Engineer: The target is the PucR C-terminal helix-turn-helix domain-containing protein from Actinomycetes.

Target sequence: MAAQDERRDAQLLATLRAWLGSGFSVAQTAKALTVHVNTVGQRLARIEKLTARDLRLANTRLDLQLALHVWDILQVQTP

Starting nanobody, numbered sequentially like the target: DVQLVESGGGLVQPGGSLRLSCAASESISAGDIMAWYRQGPGEQRELVAVIRLPFLRRYADSVKGRFTISRDNAKNMVYLLMSNLRPEDTAVYYCNRFNGGPWGQGTQVTVSS

Co-folded model of the target and the binder:
Amino acid sequence: MAAQDERRDAQLLATLRAWLGSGFSVAQTAKALTVHVNTVGQRLARIEKLTARDLRLANTRLDLQLALHVWDILQVQTP
Amino acid sequence: DVQLVESGGGLVQPGGSLRLSCAASESISAGDIMAWYRQGPGEQRELVAVIRLPFLRRYADSVKGRFTISRDNAKNMVYLLMSNLRPEDTAVYYCNRFNGGPWGQGTQVTVSS
Repeated sequence: MAAQDERRDAQLLATLRAWLGSGFSVAQTAKALTVHVNTVGQRLARIEKLTARDLRLANTRLDLQLALHVWDILQVQTP
Repeated sequence: DVQLVESGGGLVQPGGSLRLSCAASESISAGDIMAWYRQGPGEQRELVAVIRLPFLRRYADSVKGRFTISRDNAKNMVYLLMSNLRPEDTAVYYCNRFNGGPWGQGTQVTVSS
């Protein structure tokens, strides 16, 4: 995997967090990330493709909110 | 329970690369957190990498920038691409659900000149 893919992954994650946290607002997400609304739309479409999930569904939105919450408290450490 | 079978290990020189595979006997839920662990000689098993979504991954500090975890849910596969291998990466590598069990046999990775 190339370093460019890691940066793209980070951008997708940041976009998802902002979108979920803003009540699913593309406009507020774009403002929060300082990117154009078209960029947010493209990233959300990419997220739908990668997850095979429909972001319009309430169950999908809830599952992703919980997944990120659990993920955020997860620790990966070396001894 | 889902059975997980690790493969792809071997003997490699320092600086080399290997790709480990983890085959699941059944579909792995997209919501499962999948992980690679390793256990070196005389050491405790340690978490190496975790993945939940294709873009949601974390790594132990000792392997950041060198290892990449990935998953292919259509094939029920989890992978660990290891690059720039060092002698301290020598271990038996295990795939599992995060905090899951039981453990498979693992796959041995030996990095030696």

Analyst: All structures and outcomes here are model predictions, untested by experiment.

Engineer: The first trial is F55→K + R57→F in the binder's CDR2. F55 rests against target D9, L12, L13, L16 and I47, and R57 forms a salt bridge with D9. What happens?

Analyst: It ranks far worse than the start, with no reliable pose. Putting a charge in a greasy pocket and removing a salt bridge could each hurt.

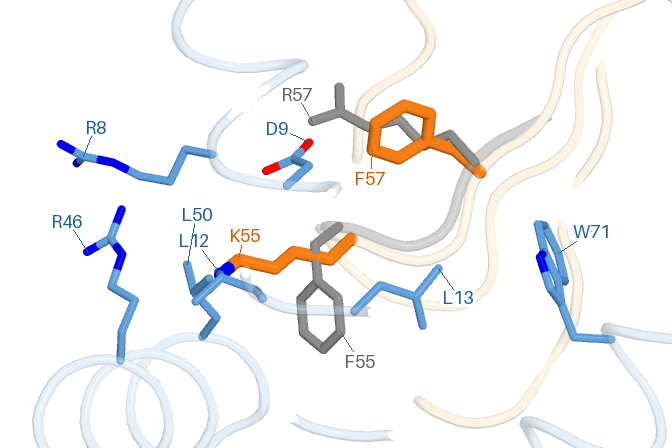
F55→K + R57→F laid onto the earlier pose near target D9, L12 and L13, with old side chains gray, new ones orange and target residues blue. Dashes in these pictures mark polar contacts in a single prediction; the description keeps to bonds found in a majority of the models.

Engineer: What about I33→E + F55→V? I33, in CDR1, only grazes target W71.

Analyst: Predicted binding is much weaker, and the binder's placement is uncertain. Valine may underfill F55's pocket, while glutamate brings charge near a hydrophobic surface. Their effects can't be separated.

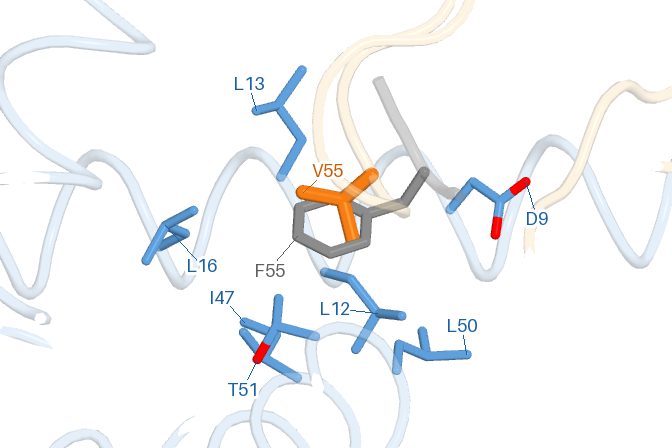
F55→V with target L12, L13, L16 and I47.

Engineer: And R57→K alone, at the salt bridge to target D9?

Analyst: It ranks better and becomes the current lead. Lysine keeps the bridge, so a positive charge seems to suit this spot. The contacts don't reveal why it beats arginine.

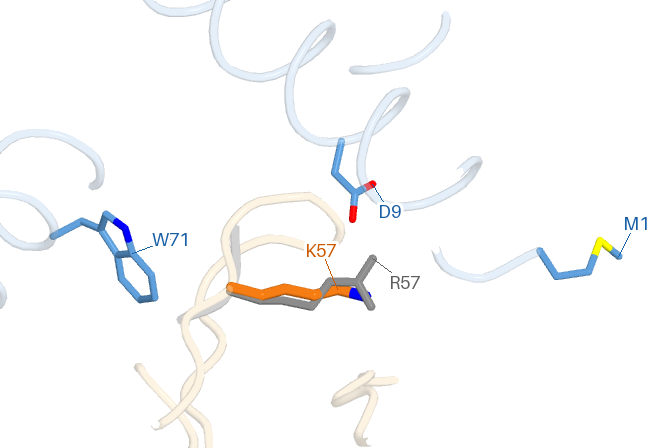
R57→K with target D9.

Engineer: Next is P54→T, in CDR2, where the proline lies against target L50.

Analyst: Predicted affinity falls relative to the current lead, and no dependable pose emerges. Proline restricts the backbone, so it may help hold the loop in shape.

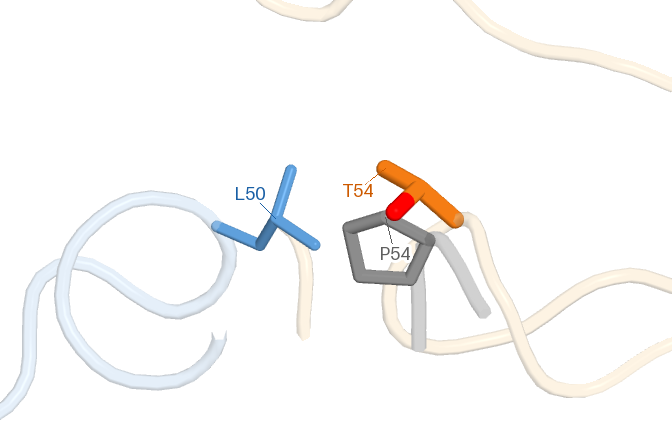
P54→T with target L50.

Engineer: How does I51→L + R52→K do? In CDR2, I51 brushes target W71, while R52 contacts A67 and W71 and hydrogen-bonds to A67's backbone.

Analyst: It ranks far worse, without a trustworthy pose. Lysine lacks arginine's flat end, which may pack well here, but the leucine could also be responsible.

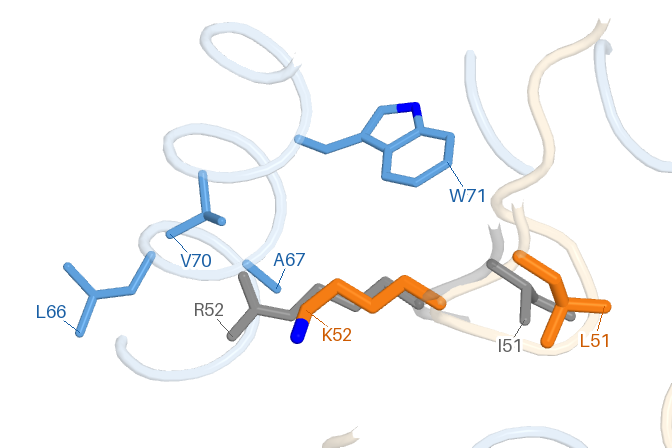
I51→L + R52→K with target A67, V70 and W71.

Engineer: Take I51→V + F55→P. In the current lead, F55 also reaches target T51.

Analyst: Predicted affinity drops sharply, and the pose is unresolved. Proline removes the aromatic ring and probably strains the loop, though the valine's share is unknown.

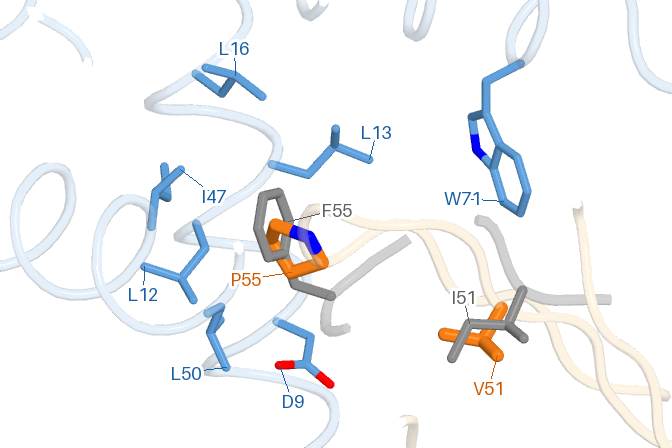
I51→V + F55→P with target L13, L16, I47 and W71.

Engineer: What does R58→K do? This CDR2 arginine lies against target W71 and Q75 and hydrogen-bonds to W71's backbone.

Analyst: Predicted binding is weaker. Lysine bonds to the backbone of target W71 and L74 and contacts W71 and V76, but the binder's F55 loses target L13. Arginine's broader end may fit better, although the local contacts don't show it.

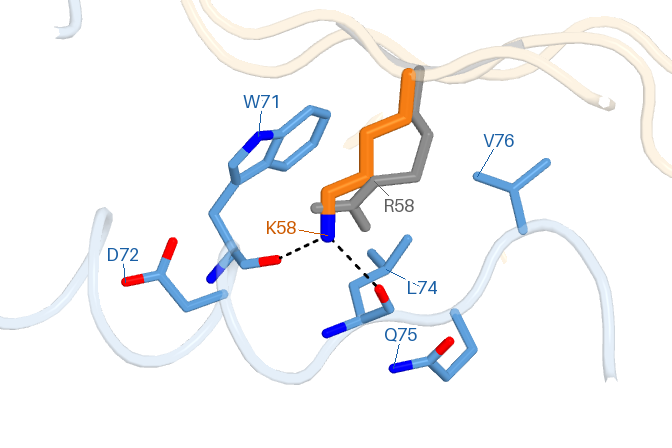
R58→K with target W71, L74, Q75 and V76.

Engineer: Suppose the proline beside target L50 changes by P54→L.

Analyst: That ranks worse. Leucine still touches L50, and the binder's L53 and F55 gain target T51 and L50, respectively. However, I33 loses target L74 and F55 loses target L16. With threonine also unfavorable, proline's shape probably matters more than hydrophobicity.

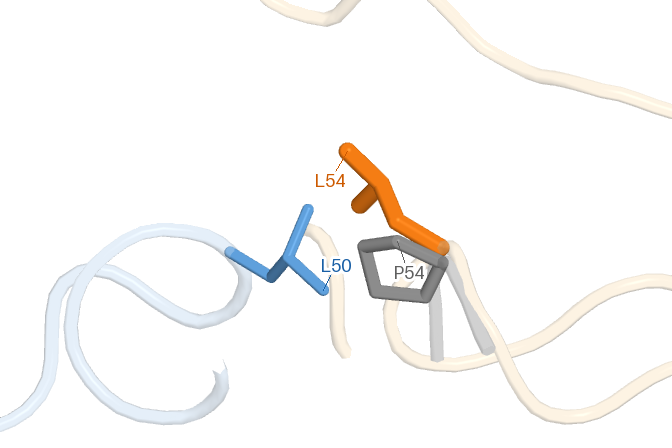
P54→L with target L50.

Engineer: And P54→G + F55→Y, changing both the L50 contact and the pocket residue?

Analyst: Predicted binding is far weaker, with no settled pose. Glycine may loosen the loop, and tyrosine may push a hydroxyl among nonpolar side chains. Either could account for it.

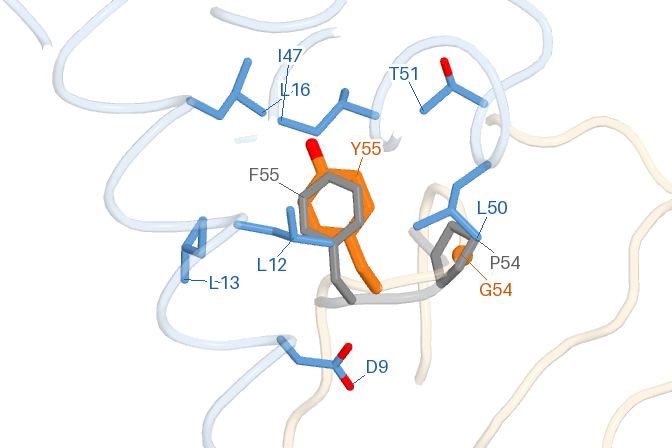
P54→G + F55→Y with target L13, L16, I47 and L50.

Engineer: In CDR1, what about A30→V + G31→Y? Neither original residue touches the target consistently.

Analyst: It ranks far better, and both changes join K57 in the current lead. V30 now meets target T51, and Y31 lies against target D63. The larger side chains probably extend the interface onto unused surface, though neither can be credited individually.

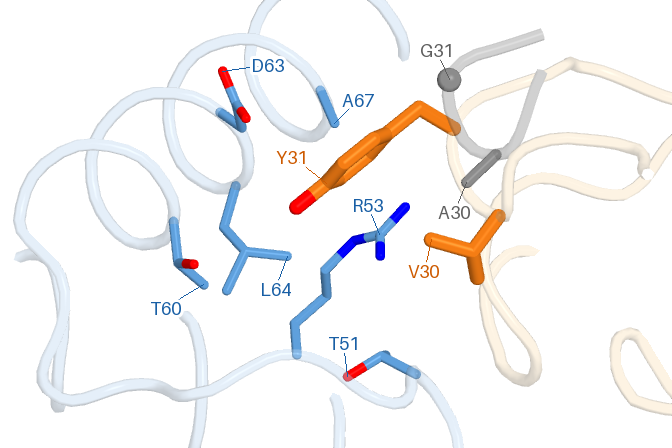
A30→V + G31→Y with target T51, T60, D63 and L64.

Engineer: Then F98→Y, in CDR3, where the ring contacts target L74 and V76?

Analyst: Predicted affinity is about the same, so the current lead stays. Tyrosine keeps L74 and hydrogen-bonds to the backbone of target Q75, but gives up V76, while the binder's F55 loses target L13. The gains and losses may cancel.

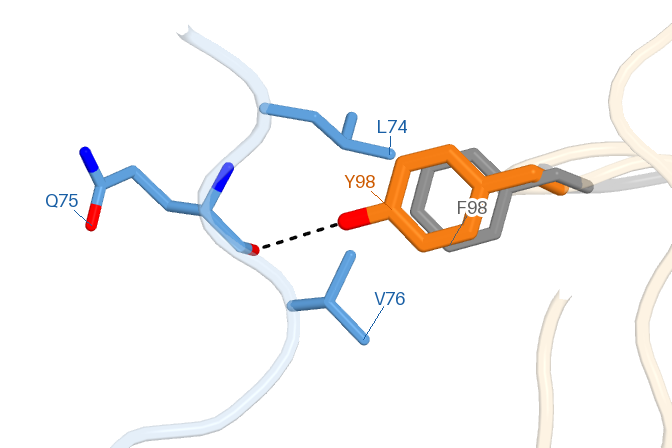
F98→Y with target L74, Q75 and V76.

Engineer: How about I51→R + Y59→F? These CDR2 residues only skim target W71 and T78, respectively.

Analyst: It ranks much worse. R51 still skims W71, and F59 has no stable contact. The binder's R52 and F55 gain target V70 and T51, but L53 loses target L64 and R58 loses its bond to W71. Such indirect effects suggest disturbed support for the loop.

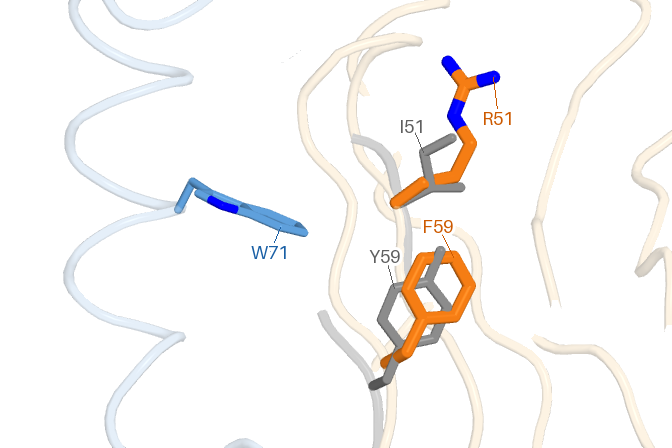
I51→R + Y59→F with target W71.

Engineer: What does I51→L do by itself, at that light contact with target W71?

Analyst: Predicted affinity falls. The contact stays marginal and offers no explanation. Isoleucine's branching may help support CDR2 from within.

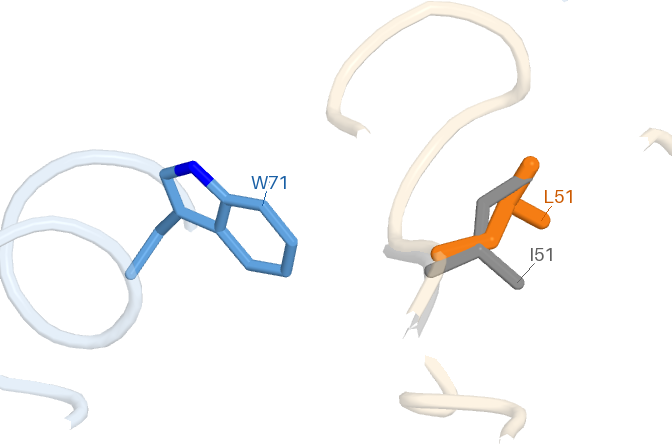
I51→L with target W71.

Engineer: And F55→H, in the pocket lined by target L12, L13, L16 and I47?

Analyst: Predicted binding is much weaker, and no convincing pose forms. Histidine is aromatic but smaller and more polar, so a ring alone seems insufficient. This isolated change fits the paired ones at 55: the pocket appears to prefer a large, flat, nonpolar side chain.

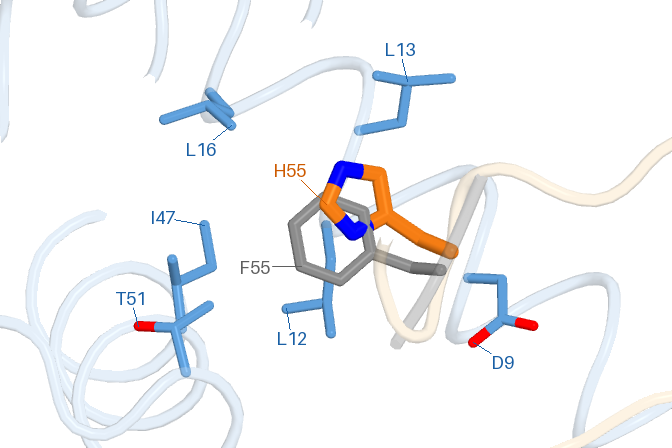
F55→H laid onto the earlier pose, with target L12, L13, L16 and I47.

Engineer: Next, Y31→L + L56→K. Y31 contacts target D63, and L56, in CDR2, sits against target L13, L68 and W71.

Analyst: It ranks far worse, and the binder can't be placed reliably. Burying lysine among those hydrophobic residues is a plausible cost, as is losing the tyrosine ring.

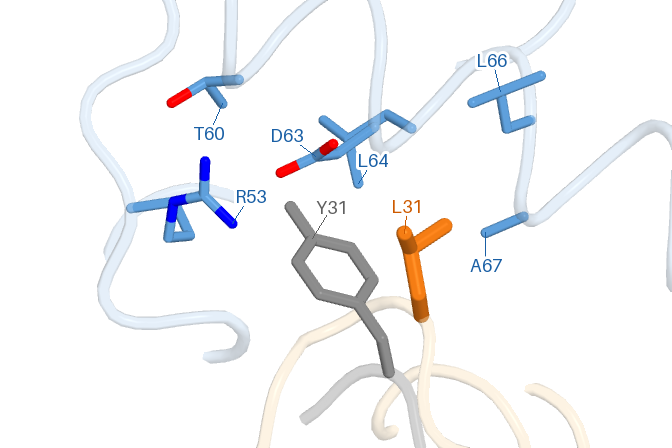
Y31→L with target T60, D63 and L64.

Engineer: What about R58→Q? Here the arginine bonds to the backbone of target W71 and L74 and rests on W71 and V76.

Analyst: Predicted affinity declines. Glutamine keeps the packing but loses the hydrogen bonds. Since lysine made such bonds and also ranked worse, arginine's combination of reach, shape and charge may be what counts.

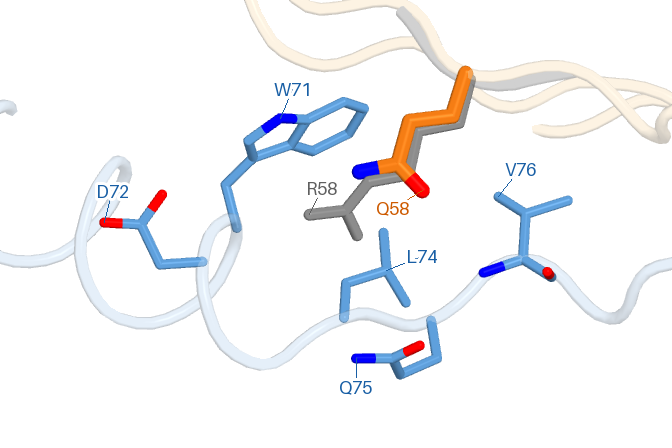
R58→Q with target W71, L74 and V76.

Engineer: Consider R52→H + F98→Y. R52 contacts target A67 and W71 and bonds to A67's backbone, while F98 touches target L74 and V76.

Analyst: Predicted binding is stronger, and both changes enter the current lead. H52 gives up the hydrogen bond but sits against target A67, V70 and W71, and Y98 keeps only L74. The binder's L53 gains target A67, while L56 loses target L68. F98→Y alone was neutral, so histidine probably supplies the gain, perhaps by fitting a compact ring beside W71.

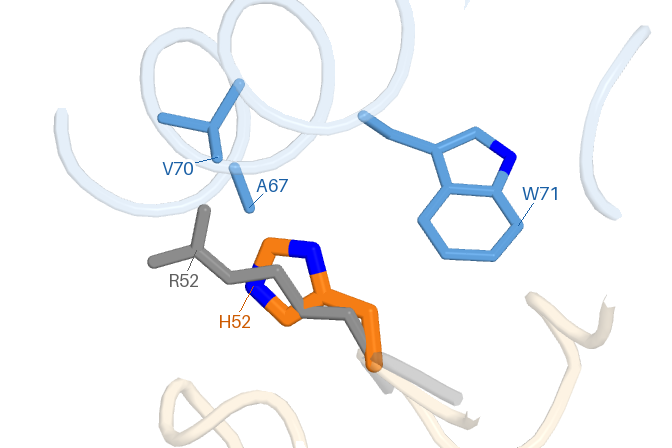
R52→H with target A67, V70 and W71.

Engineer: How does Y31→H + L56→F fare? Y31 lies on target D63, and L56 now touches target L13 and W71.

Analyst: Predicted affinity falls steeply, and the pose shifts. F56 additionally reaches target L16, A67 and L68, and the binder's K57 and Y59 gain packing with target D9 and E6. Yet H31 hardly reaches D63, and L53 loses target L64. The bulkier F56 may wedge the binder out of position, though the histidine could contribute. More contacts need not mean a better fit.

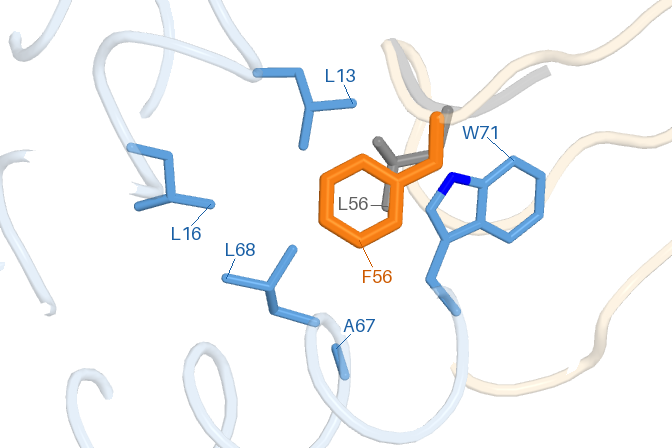
L56→F with target L13, L16, A67, L68 and W71.

Engineer: And S29→A + R58→K? S29, in CDR1, grazes target R53, and R58 now just rests on target W71.

Analyst: It ranks worse. A29 makes no lasting contact. K58 bonds to the backbone of target W71 and L74 and touches W71 and V76, and the binder's L56 regains target L68. Those gains don't explain the decline, but it agrees with the earlier R58→K trial.

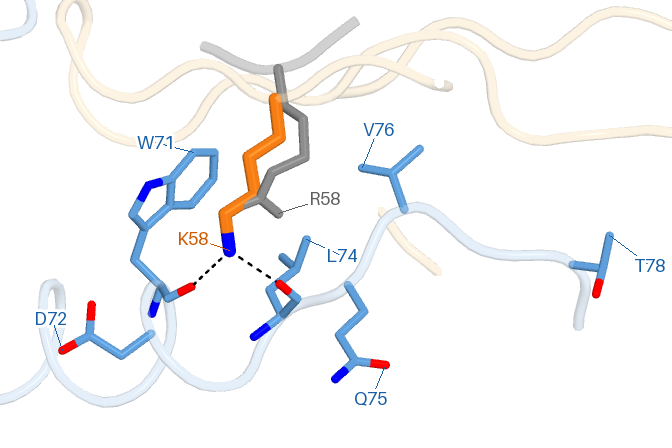
R58→K with target W71, L74 and V76.

Engineer: Which design is best overall?

Analyst: The one carrying A30→V + G31→Y + R52→H + R57→K + F98→Y. It ranks far better than the start, and its interface is predicted with confidence.

Final sequence: DVQLVESGGGLVQPGGSLRLSCAASESISVYDIMAWYRQGPGEQRELVAVIHLPFLKRYADSVKGRFTISRDNAKNMVYLLMSNLRPEDTAVYYCNRYNGGPWGQGTQVTVSS

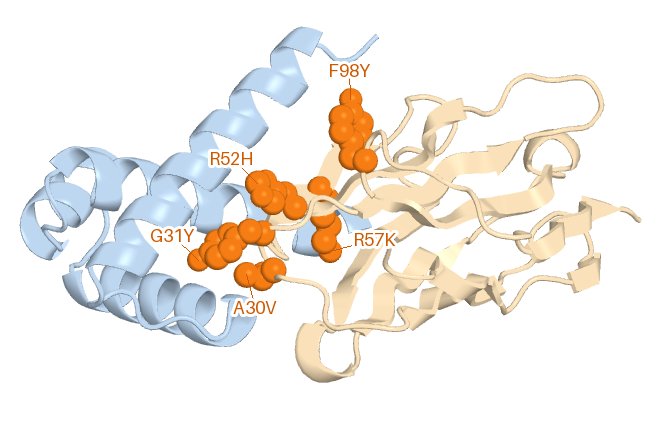
The whole final complex, with the target pale blue, the binder pale orange and side chains that differ from the start as orange spheres.

Engineer: So what does this target want from a binder?

Analyst: The predictions favor a hydrophobic CDR2 tip on the target's helices: phenylalanine at 55 in the pocket of L12, L13, L16 and I47, leucine at 56 against L13 and W71, and leucine at 53 against L64 and A67. Proline at 54 and isoleucine at 51 seem to keep that loop in shape.

Around target W71, they favor histidine at 52 and arginine at 58, alongside the binder's V50. At the edges, they favor lysine at 57 to pair with target D9, and valine at 30 with tyrosine at 31 to cover target T51 and D63. Either phenylalanine or tyrosine serves at 98, against target L74.

They disfavor smaller or more polar residues at 55 and replacements for the binder's I51, P54 or R58. Charge or extra bulk at 56 also looks best avoided, though that evidence comes only from paired changes.